A phenylalanine on a loop of the target sits among side chains from three of the binder's helices. The target is TsaE, a tRNA threonylcarbamoyladenosine biosynthesis protein from Flavobacteriales, and the binder is a 77-residue helical minibinder. All structures and binding effects here come from a computer model, and none is measured.

Target sequence: MEISYKLEEINKACEFILNNSLYKLILFEGDLGLGKTTLIKNLCQFLGSSDNISSPTFPILNIYQGKKDEEIFHADLYRVDNLSDLNELGFIEILDNDSWIFVEWPNKFKNIFKKNYTLLQLKEISNNERKIKIINHEF

Starting binder: MSEAYRRIIRYLEENGLIGAAREVEYMIRRLERRGDPARARRFLPAFAKMAEEEARESGQRALFLRIYDLAMEAVGS

A model of the two together, with the target as the first chain:
Amino acid sequence: MEISYKLEEINKACEFILNNSLYKLILFEGDLGLGKTTLIKNLCQFLGSSDNISSPTFPILNIYQGKKDEEIFHADLYRVDNLSDLNELGFIEILDNDSWIFVEWPNKFKNIFKKNYTLLQLKEISNNERKIKIINHEF
Amino acid sequence: MSEAYRRIIRYLEENGLIGAAREVEYMIRRLERRGDPARARRFLPAFAKMAEEEARESGQRALFLRIYDLAMEAVGS
């Protein structure tokens, strides 16, 4: 499942993602600077969040409130050095939740995603245009 | 929740790091509820390491070194 979108069409991309993702654990693959964080912010808004997003993703999570008191987790693994640190920061405990969990840079740590997830592969078509491929992964 | 964690959370909030404060509060409360208190304390050295890295990476060195100091003080409490 794929969609191309211009950056001004980000709502179209969000609708496509929410309509085609089978799982609330969503992994975001893509190079630096492709707008993964902006896309996640807009997804949170679609899920009913009015929370302000903190500028830095320090230490690894942003936690938002969606509709019906649903929690939304946004994790960025880019700066985590090793699996031991990730475990001590409580990330594995977050994965036990039945909540929306959006993960940037999931490839930093193989084999930590032990339940069904949706994989989003974001690629640049041009400076103003992106392509998203959705893969639903079942164990 | 210990006063050391409350000091960390308050410092984060006072300096505009509302998301980080929310994360620390959530994670510590969750770790305390699900495990023994020692599990929650293992968060602190990893959190301090992330603060030290942020001090090197951002233009807010003094802020993140102070966060590091607060976390390491809490390790000793």
């Amino acid at each position: 499942m794929e969609i191309s979108y211009k950056l001004e069409e980000i709502n179209k991309a969000c609708e496509f993602i929410l309509n085609n993702s089978l799982y609330k654990l969503i992994l975001f693959e893509g190079d630096l600077g492709l707008g993964k964080t902006t896309l996640i912010k807009n997804l949170c808004q679609f899920l009913g969040s009015s929370d302000n997003i903190s500028s830095p993703t320090f230490p690894i999570l942003n936690i938002y409130q969606g509709k019906k008191d649903e929690e939304i987790f946004h994790a960025d693994l880019y700066r985590v050095d090793n699996l031991s640190d990730l475990n001590e920061l409580g990330f594995i405990e977050i994965l036990d939740n039945d909540s929306w969990i959006f993960v940037e840079w999931p490839n930093k740590f193989k084999n930590i995603f032990k339940k069904n997830y949706t994989l989003l592969q974001l690629k640049e078509i041009s400076n103003n245009e992106r392509k998203i491929k959705i893969i639903n992964h079942e164990f | 929740m210990s006063e050391a964690y409350r000091r960390i959370i308050r410092y984060l909030e006072e300096n505009g790091l509302i998301g980080a404060a929310r994360e620390v509060e959530y994670m510590i409360r969750r770790l305390e509820r699900r495990g023994d208190p020692a599990r929650a304390r293992r968060f602190l050295p990893a959190f301090a390491k992330m603060a030290e890295e942020e001090a090197r990476e951002s233009g807010q060195r003094a802020l993140f070194l102070r966060i590091y100091d607060l976390a390491m003080e809490a390790v000793g409490s």

That phenylalanine is the target's Phe58. With its neighbor Pro59 and the helical residue Leu89, it forms a nonpolar patch covered mainly by binder helix 3. Binder helix 2 lies across the target's strand residues Leu61, Ile63 and Phe73 and reaches Ile94. The rim is largely acidic, with Asp51, Asp81, Asp85, Glu88 and Glu93, although Arg79 adds a positive charge. Each trial mutates the parent sequence, meaning the best design so far, and is compared with it.

In trial 1, R39M is predicted to render the binder far less potent at binding the target. The binder's Arg39, on helix 3, forms salt bridges with the target's Glu88 and Glu93 and hydrogen bonds to the backbone of Asn87 and Glu88. Methionine has similar length but can supply neither interaction, which probably explains why the model finds no reliable bound arrangement.

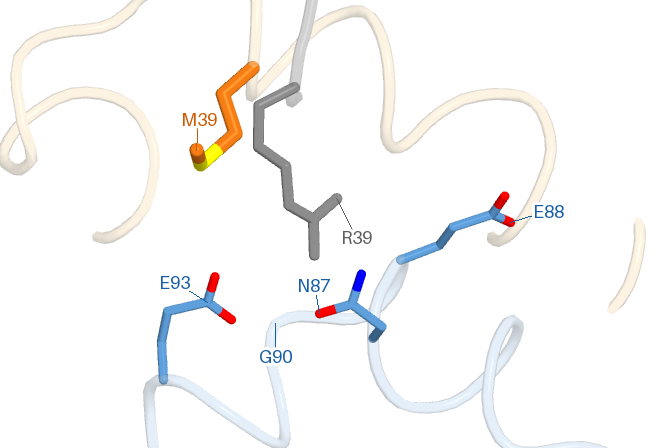
R39M beside target Asn87, Glu88 and Glu93, with the old side chain gray, the new one orange and target residues blue. Only one of the repeated predictions is pictured each time, with dashes for its possible hydrogen bonds; only those that persist from model to model count as bonds in the text.

Trial 2 tests I67R. Predicted verdict: a large loss. The binder's Ile67, on helix 4, only grazes the target's Phe58, yet the variant cannot be placed with confidence. So small a contact does not explain this; arginine may disturb the binder's own packing.

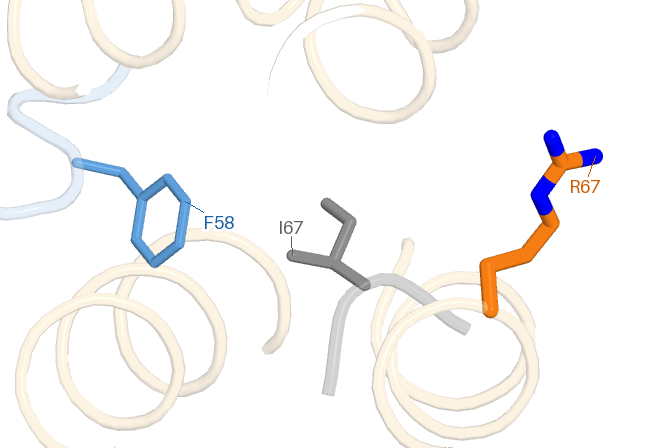
I67R near target Phe58, with the variant laid onto the parent's pose.

In trial 3, the predicted affinity for E23Y is essentially unaltered. The binder's Glu23, on helix 2, lies against the target's Pro59 and Leu61 and hydrogen bonds to the backbone of Ile60 and Leu61. Tyrosine keeps the packing, adds Ile63 and bonds to the Leu89 backbone instead. Nearby, binder Gly19 and Ala20 gain backbone hydrogen bonds to the target strand, while binder Arg22 loses one. The exchanges appear to cancel.

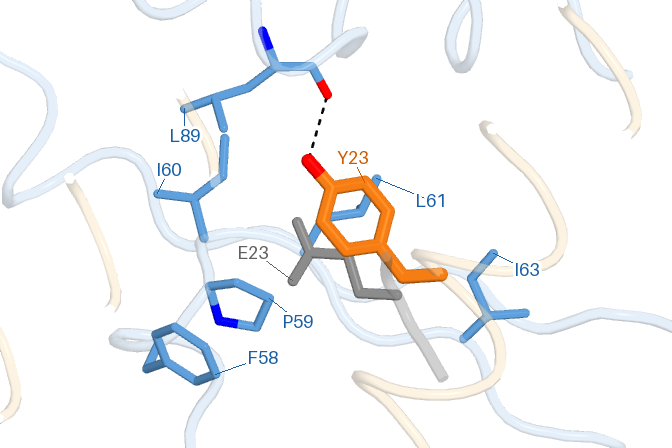
E23Y among target Pro59, Ile60, Leu61, Ile63 and Leu89.

When introduced in trial 4, M50Q is predicted to impair binding severely. The binder's Met50, on helix 3, rests on the target's Phe58, Pro59 and Leu89. With glutamine, no dependable complex emerges, perhaps because its short polar side chain covers that patch poorly without finding compensating partners.

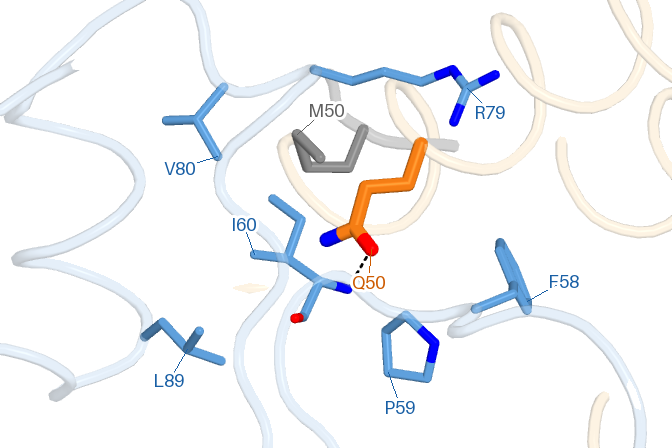
M50Q beside target Phe58, Pro59, Ile60 and Leu89.

Trial 5 makes the change E23F, and the computed verdict is roughly neutral for binding. Phenylalanine gives up the binder glutamate's hydrogen bonds but spreads over the target's Pro59, Leu61, Ile63, Leu89 and Ile94. Binder Met27 loses Ile94 in turn. Either ring seems to fit here without a net benefit, and the starting design remains the parent.

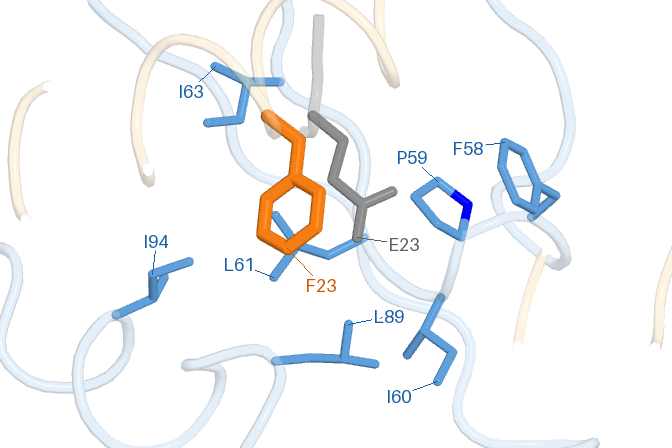
E23F among target Pro59, Leu61, Ile63, Leu89 and Ile94.

In trial 6, R39T is expected to make the binder far less potent. Threonine is polar but short and uncharged, so it is unlikely to bridge the target's Glu88 and Glu93 as the binder's arginine does. As with methionine, the bound position becomes uncertain.

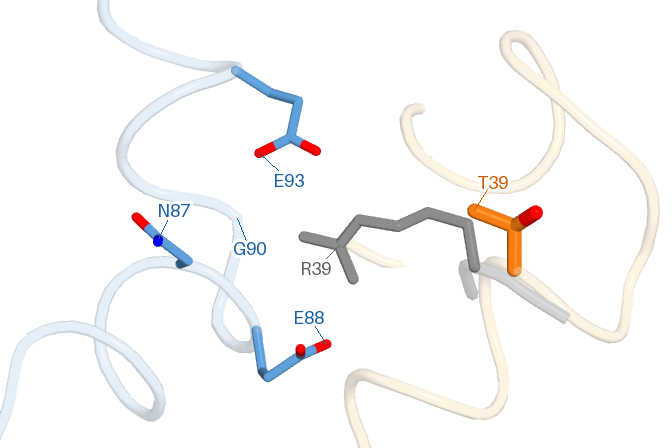
R39T near target Asn87, Glu88 and Glu93, overlaid on the parent's pose.

Trial 7 tests Y26I. Predicted verdict: a large loss. The binder's Tyr26, on helix 2, spans the target's Ile63, Glu71, Phe73 and Ile94 and hydrogen bonds to Asn97. Isoleucine retains only Ile63, suggesting that this surface needs the breadth of a ring as well as nonpolar character.

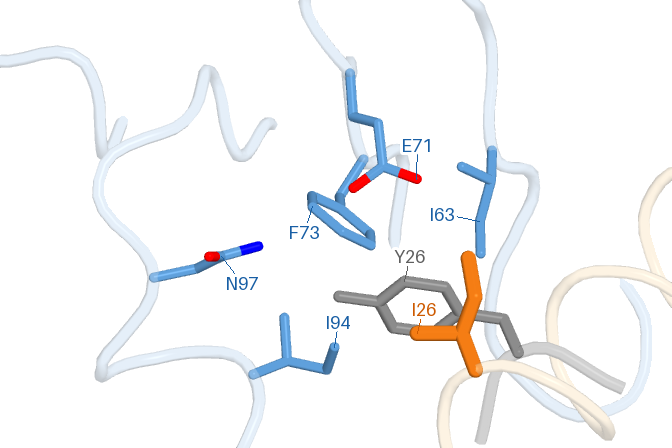
Y26I facing target Ile63, Glu71, Phe73, Ile94 and Asn97.

In trial 8, the predicted affinity for L12R with E23M and E54L is badly compromised, and no convincing complex forms. Arginine replaces a helix 1 leucine at the fringe of the target's Phe58. Methionine removes the hydrogen bonds of binder Glu23, and leucine removes the salt bridge from binder Glu54, on helix 3, to the target's Arg79. Their effects cannot be separated.

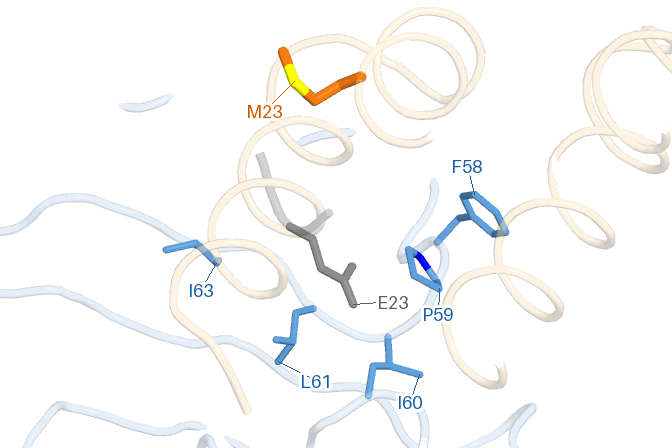
E23M near target Pro59, Ile60 and Leu61, overlaid on the parent's pose.

Introduced together in trial 9, A20F, R39Y and E54Q are predicted to impair binding severely. The binder's small Ala20, on helix 2, lies against the target's Phe58, where a ring could crowd it. The other mutations remove the charges that pair with target Glu88, Glu93 and Arg79. The variant has no trustworthy placement, and any of these mutations could contribute.

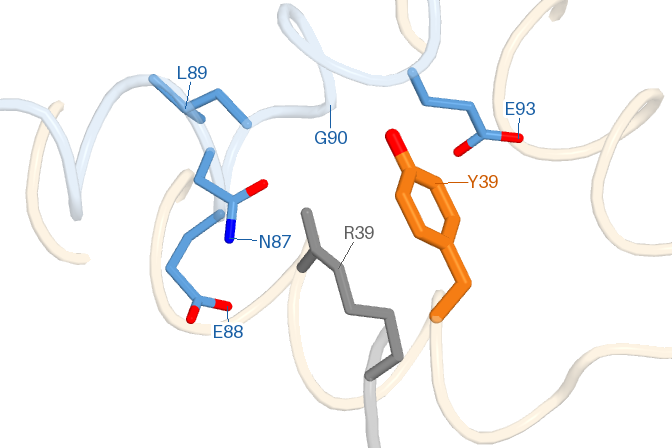
R39Y beside target Asn87, Glu88 and Glu93.

Trial 10 combines M27F, F43M and K49A, and the computed verdict is strongly destabilizing for binding. In the parent, binder Met27 fits against the target's Gly90 and Ile94, binder Phe43 covers Leu89, and binder Lys49 pairs with Asp81 and Asp85. The mutations reshape the nonpolar surface and remove a complementary charge. The model cannot settle on a complex, and no single cause is isolated.

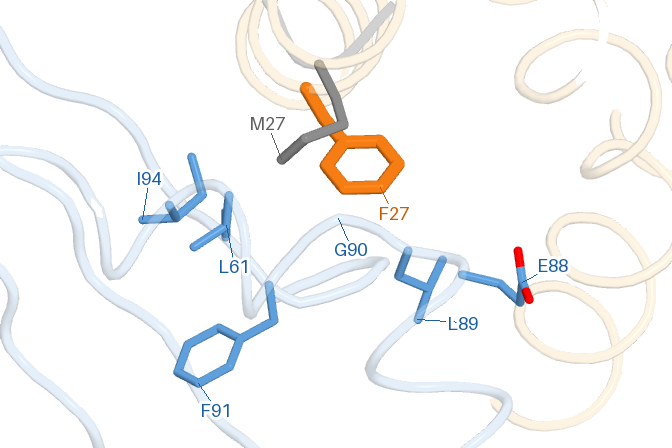
M27F near target Leu89, Gly90 and Ile94, overlaid on the parent's pose.

In trial 11, E23Y, M50R and E53R together are predicted to render the binder more potent. The binder's Arg50 still packs against the target's Phe58 and Leu89, adds Ile60, and hydrogen bonds to the backbone of Thr57, Phe58 and Arg79. On the same helix, binder Arg53 replaces a glutamate that sat unfavorably near the target's Asp81, forming a salt bridge there and a hydrogen bond to the Arg79 backbone. These gains apparently outweigh the repulsion both arginines face from Arg79. Tyr23 repeats its earlier contacts and was about neutral alone, so the arginines are the likelier source of the gain. All three mutations enter the parent sequence.

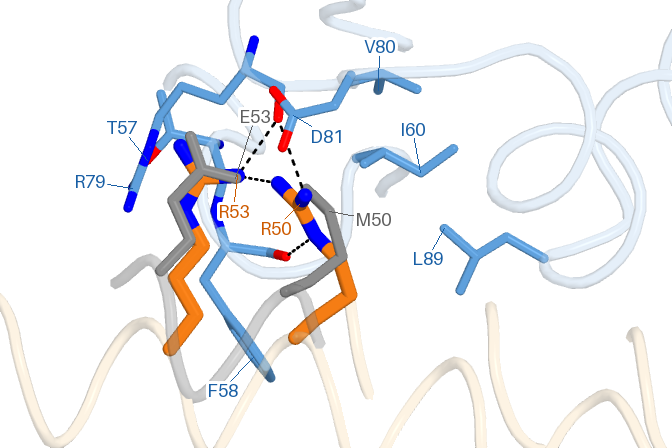
M50R and E53R beside target Thr57, Phe58, Arg79, Asp81 and Leu89.

Trial 12 tests Y23H, R50A and E54R. Predicted verdict: a loss. The binder's His23 keeps the tyrosine's contacts and adds a hydrogen bond to the target's Leu61 backbone. However, binder Ala50 touches only Phe58, and binder Arg54 forfeits the salt bridge to Arg79. The helix 3 losses are plausible causes, though neither is isolated here.

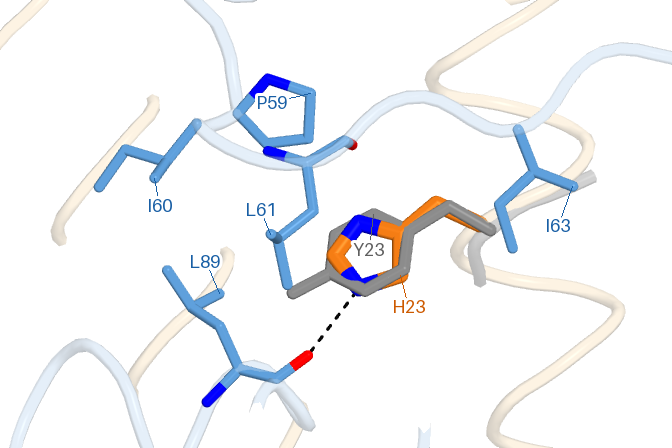
Y23H among target Pro59, Leu61, Ile63 and Leu89.

In trial 13, the predicted affinity for R50I is compromised. Isoleucine covers the target's Phe58, Pro59, Ile60 and Leu89 and avoids the repulsion from Arg79, but its side chain cannot hydrogen bond to the loop backbone. The binder's arginine thus seems valuable for combining a long nonpolar stem with a hydrogen-bonding tip, a reach that glutamine lacks.

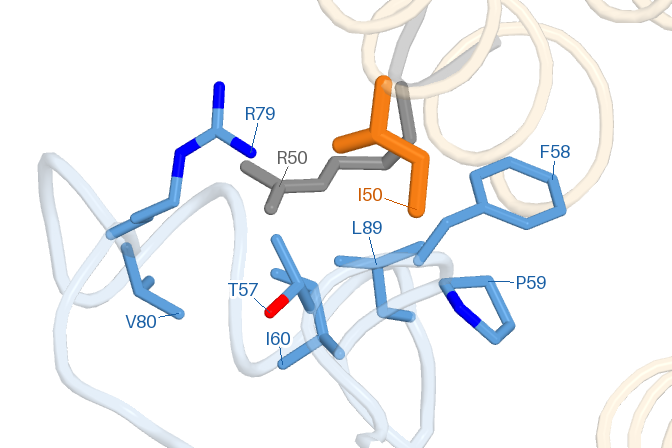
R50I beside target Thr57, Phe58, Pro59, Ile60, Arg79 and Leu89.

When introduced in trial 14, Y26H has little predicted effect on binding. Histidine keeps the target's Ile63, Phe73 and Ile94 covered. It loses the hydrogen bond to Asn97, but binder Arg30 takes up that partner, and binder Met27 regains Ile94. Set against the isoleucine result, this suggests that the ring matters more than the hydroxyl. The parent keeps Tyr26.

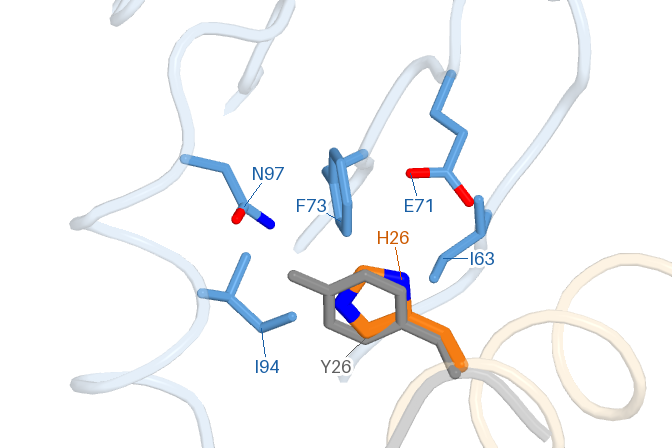
Y26H facing target Ile63, Phe73, Ile94 and Asn97.

Trial 15 makes the change F47Y, and the computed verdict is destabilizing for binding. This helix 3 ring still lies against the target's Phe58 and Pro59. However, binder Ala20 loses Pro59, and binder Arg50 loses its hydrogen bonds to the Thr57 and Phe58 backbone. The added hydroxyl probably unsettles a close fit around the loop.

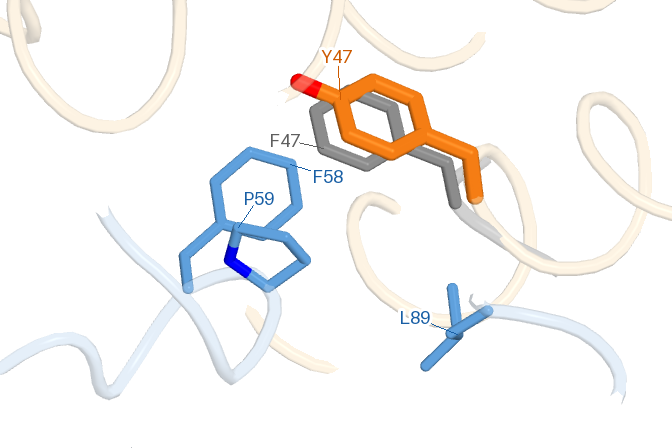
F47Y beside target Phe58, Pro59 and Leu89.

In trial 16, L31F is predicted to render the binder more potent. The parent's Leu31, on helix 2, has no consistent contact with the target, and phenylalanine merely brushes Glu93. Binder Met27 does regain the target's Ile94, so the effect may be indirect, but the contacts offer little explanation. L31F joins the parent sequence.

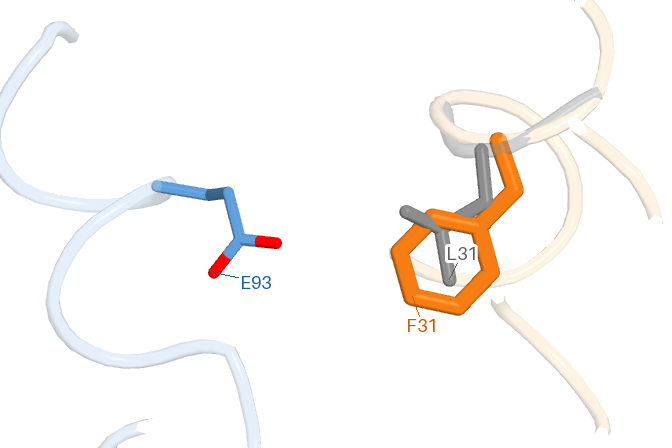
L31F near target Glu93.

Trial 17 tests R22D, A46M and E54I. Predicted verdict: a large loss. On helix 2, the binder's Arg22 pairs with the target's Asp51, bonds to the Ile63 backbone and packs against Ile63 and Gln65; aspartate retains almost none of this. On helix 3, binder Met46 adds contact with Asp85, but binder Lys49 loses its salt bridge to that residue, and binder Ile54 cannot pair with Arg79. Lost charge pairing is a likely cause, with no one mutation singled out.

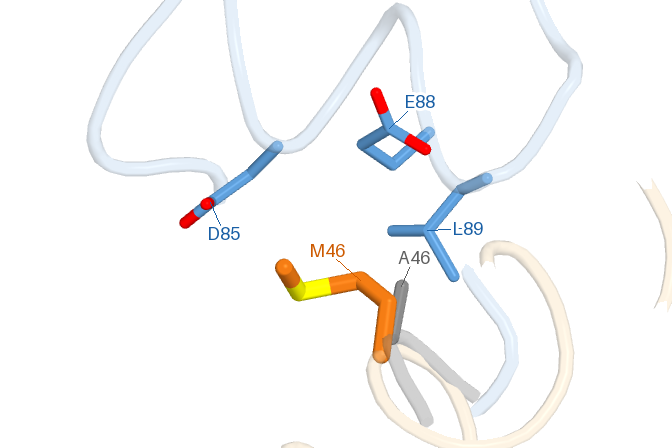
A46M beside target Asp85, Glu88 and Leu89.

In trial 18, the predicted affinity for Y26R with R30K and R39Y is compromised. The binder's Arg26 gains a salt bridge to the target's Glu71 but leaves Phe73 and Ile94. Binder Lys30 pairs with Glu93 in place of Asp96, while binder Tyr39 only skims Gly90 and Glu93. The new charge pairs seemingly fail to offset the lost ring packing and Arg39 network.

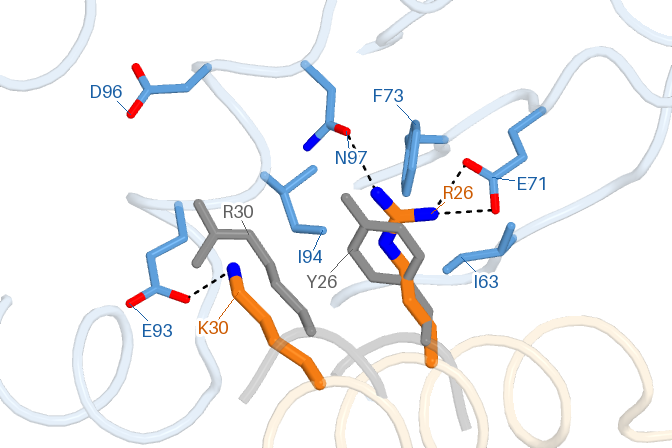
Y26R and R30K near target Ile63, Glu71, Phe73, Glu93, Ile94 and Asp96.

When introduced in trial 19, F47W is predicted to impair binding severely. Tryptophan keeps the target's Phe58 but loses Pro59. Elsewhere, binder Arg22 loses its bond to the Ile63 backbone, binder Arg30 its bridge to Asp96, and binder Ala46 its contact with Glu88. Together with the tyrosine result, this suggests there is little room for a larger ring.

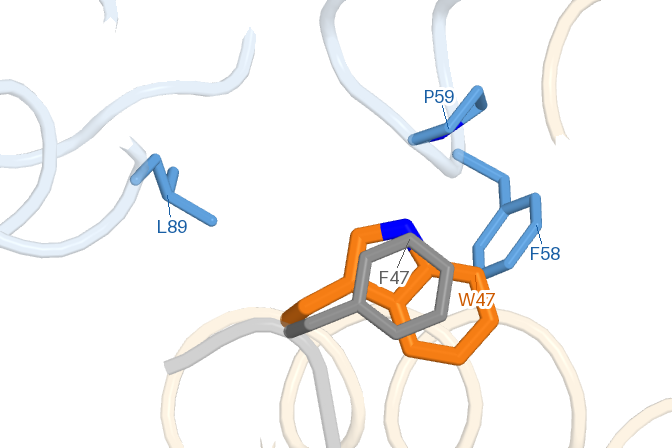
F47W beside target Phe58, Pro59 and Leu89.

The best design overall comes from trial 16 and carries E23Y, L31F, M50R and E53R. Its interface is modelled with confidence, and it is predicted to bind far better than the starting design.

Final binder: MSEAYRRIIRYLEENGLIGAARYVEYMIRRFERRGDPARARRFLPAFAKRAEREARESGQRALFLRIYDLAMEAVGS

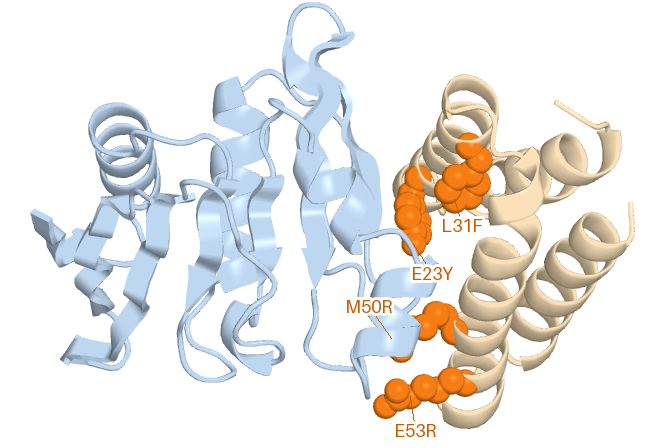
The whole final complex, with the target pale blue, the binder pale orange and the mutated side chains as orange spheres.

For this target, the predictions favor close nonpolar packing bordered by long, charged side chains. At the target's Phe58 and Pro59, they favor phenylalanine at binder position 47 and arginine at 50, which both packs and bonds to the loop backbone. Over the target's Ile63, Phe73 and Ile94, they favor a ring at binder position 26, either tyrosine or histidine. Position 23 accepts glutamate, tyrosine or phenylalanine, and phenylalanine at 31 helps for unclear reasons.

On the acidic rim, the predictions favor keeping binder Arg39 by the target's Glu88 and Glu93. The best design also pairs binder Arg22 with Asp51, Arg53 with Asp81 and Glu54 with Arg79, though these positions change only in combinations and the evidence is weaker. The changes to avoid are removing the charge at 39, enlarging the ring at 47, shortening the side chain at 50, replacing the ring at 26 with isoleucine, and putting arginine at 67.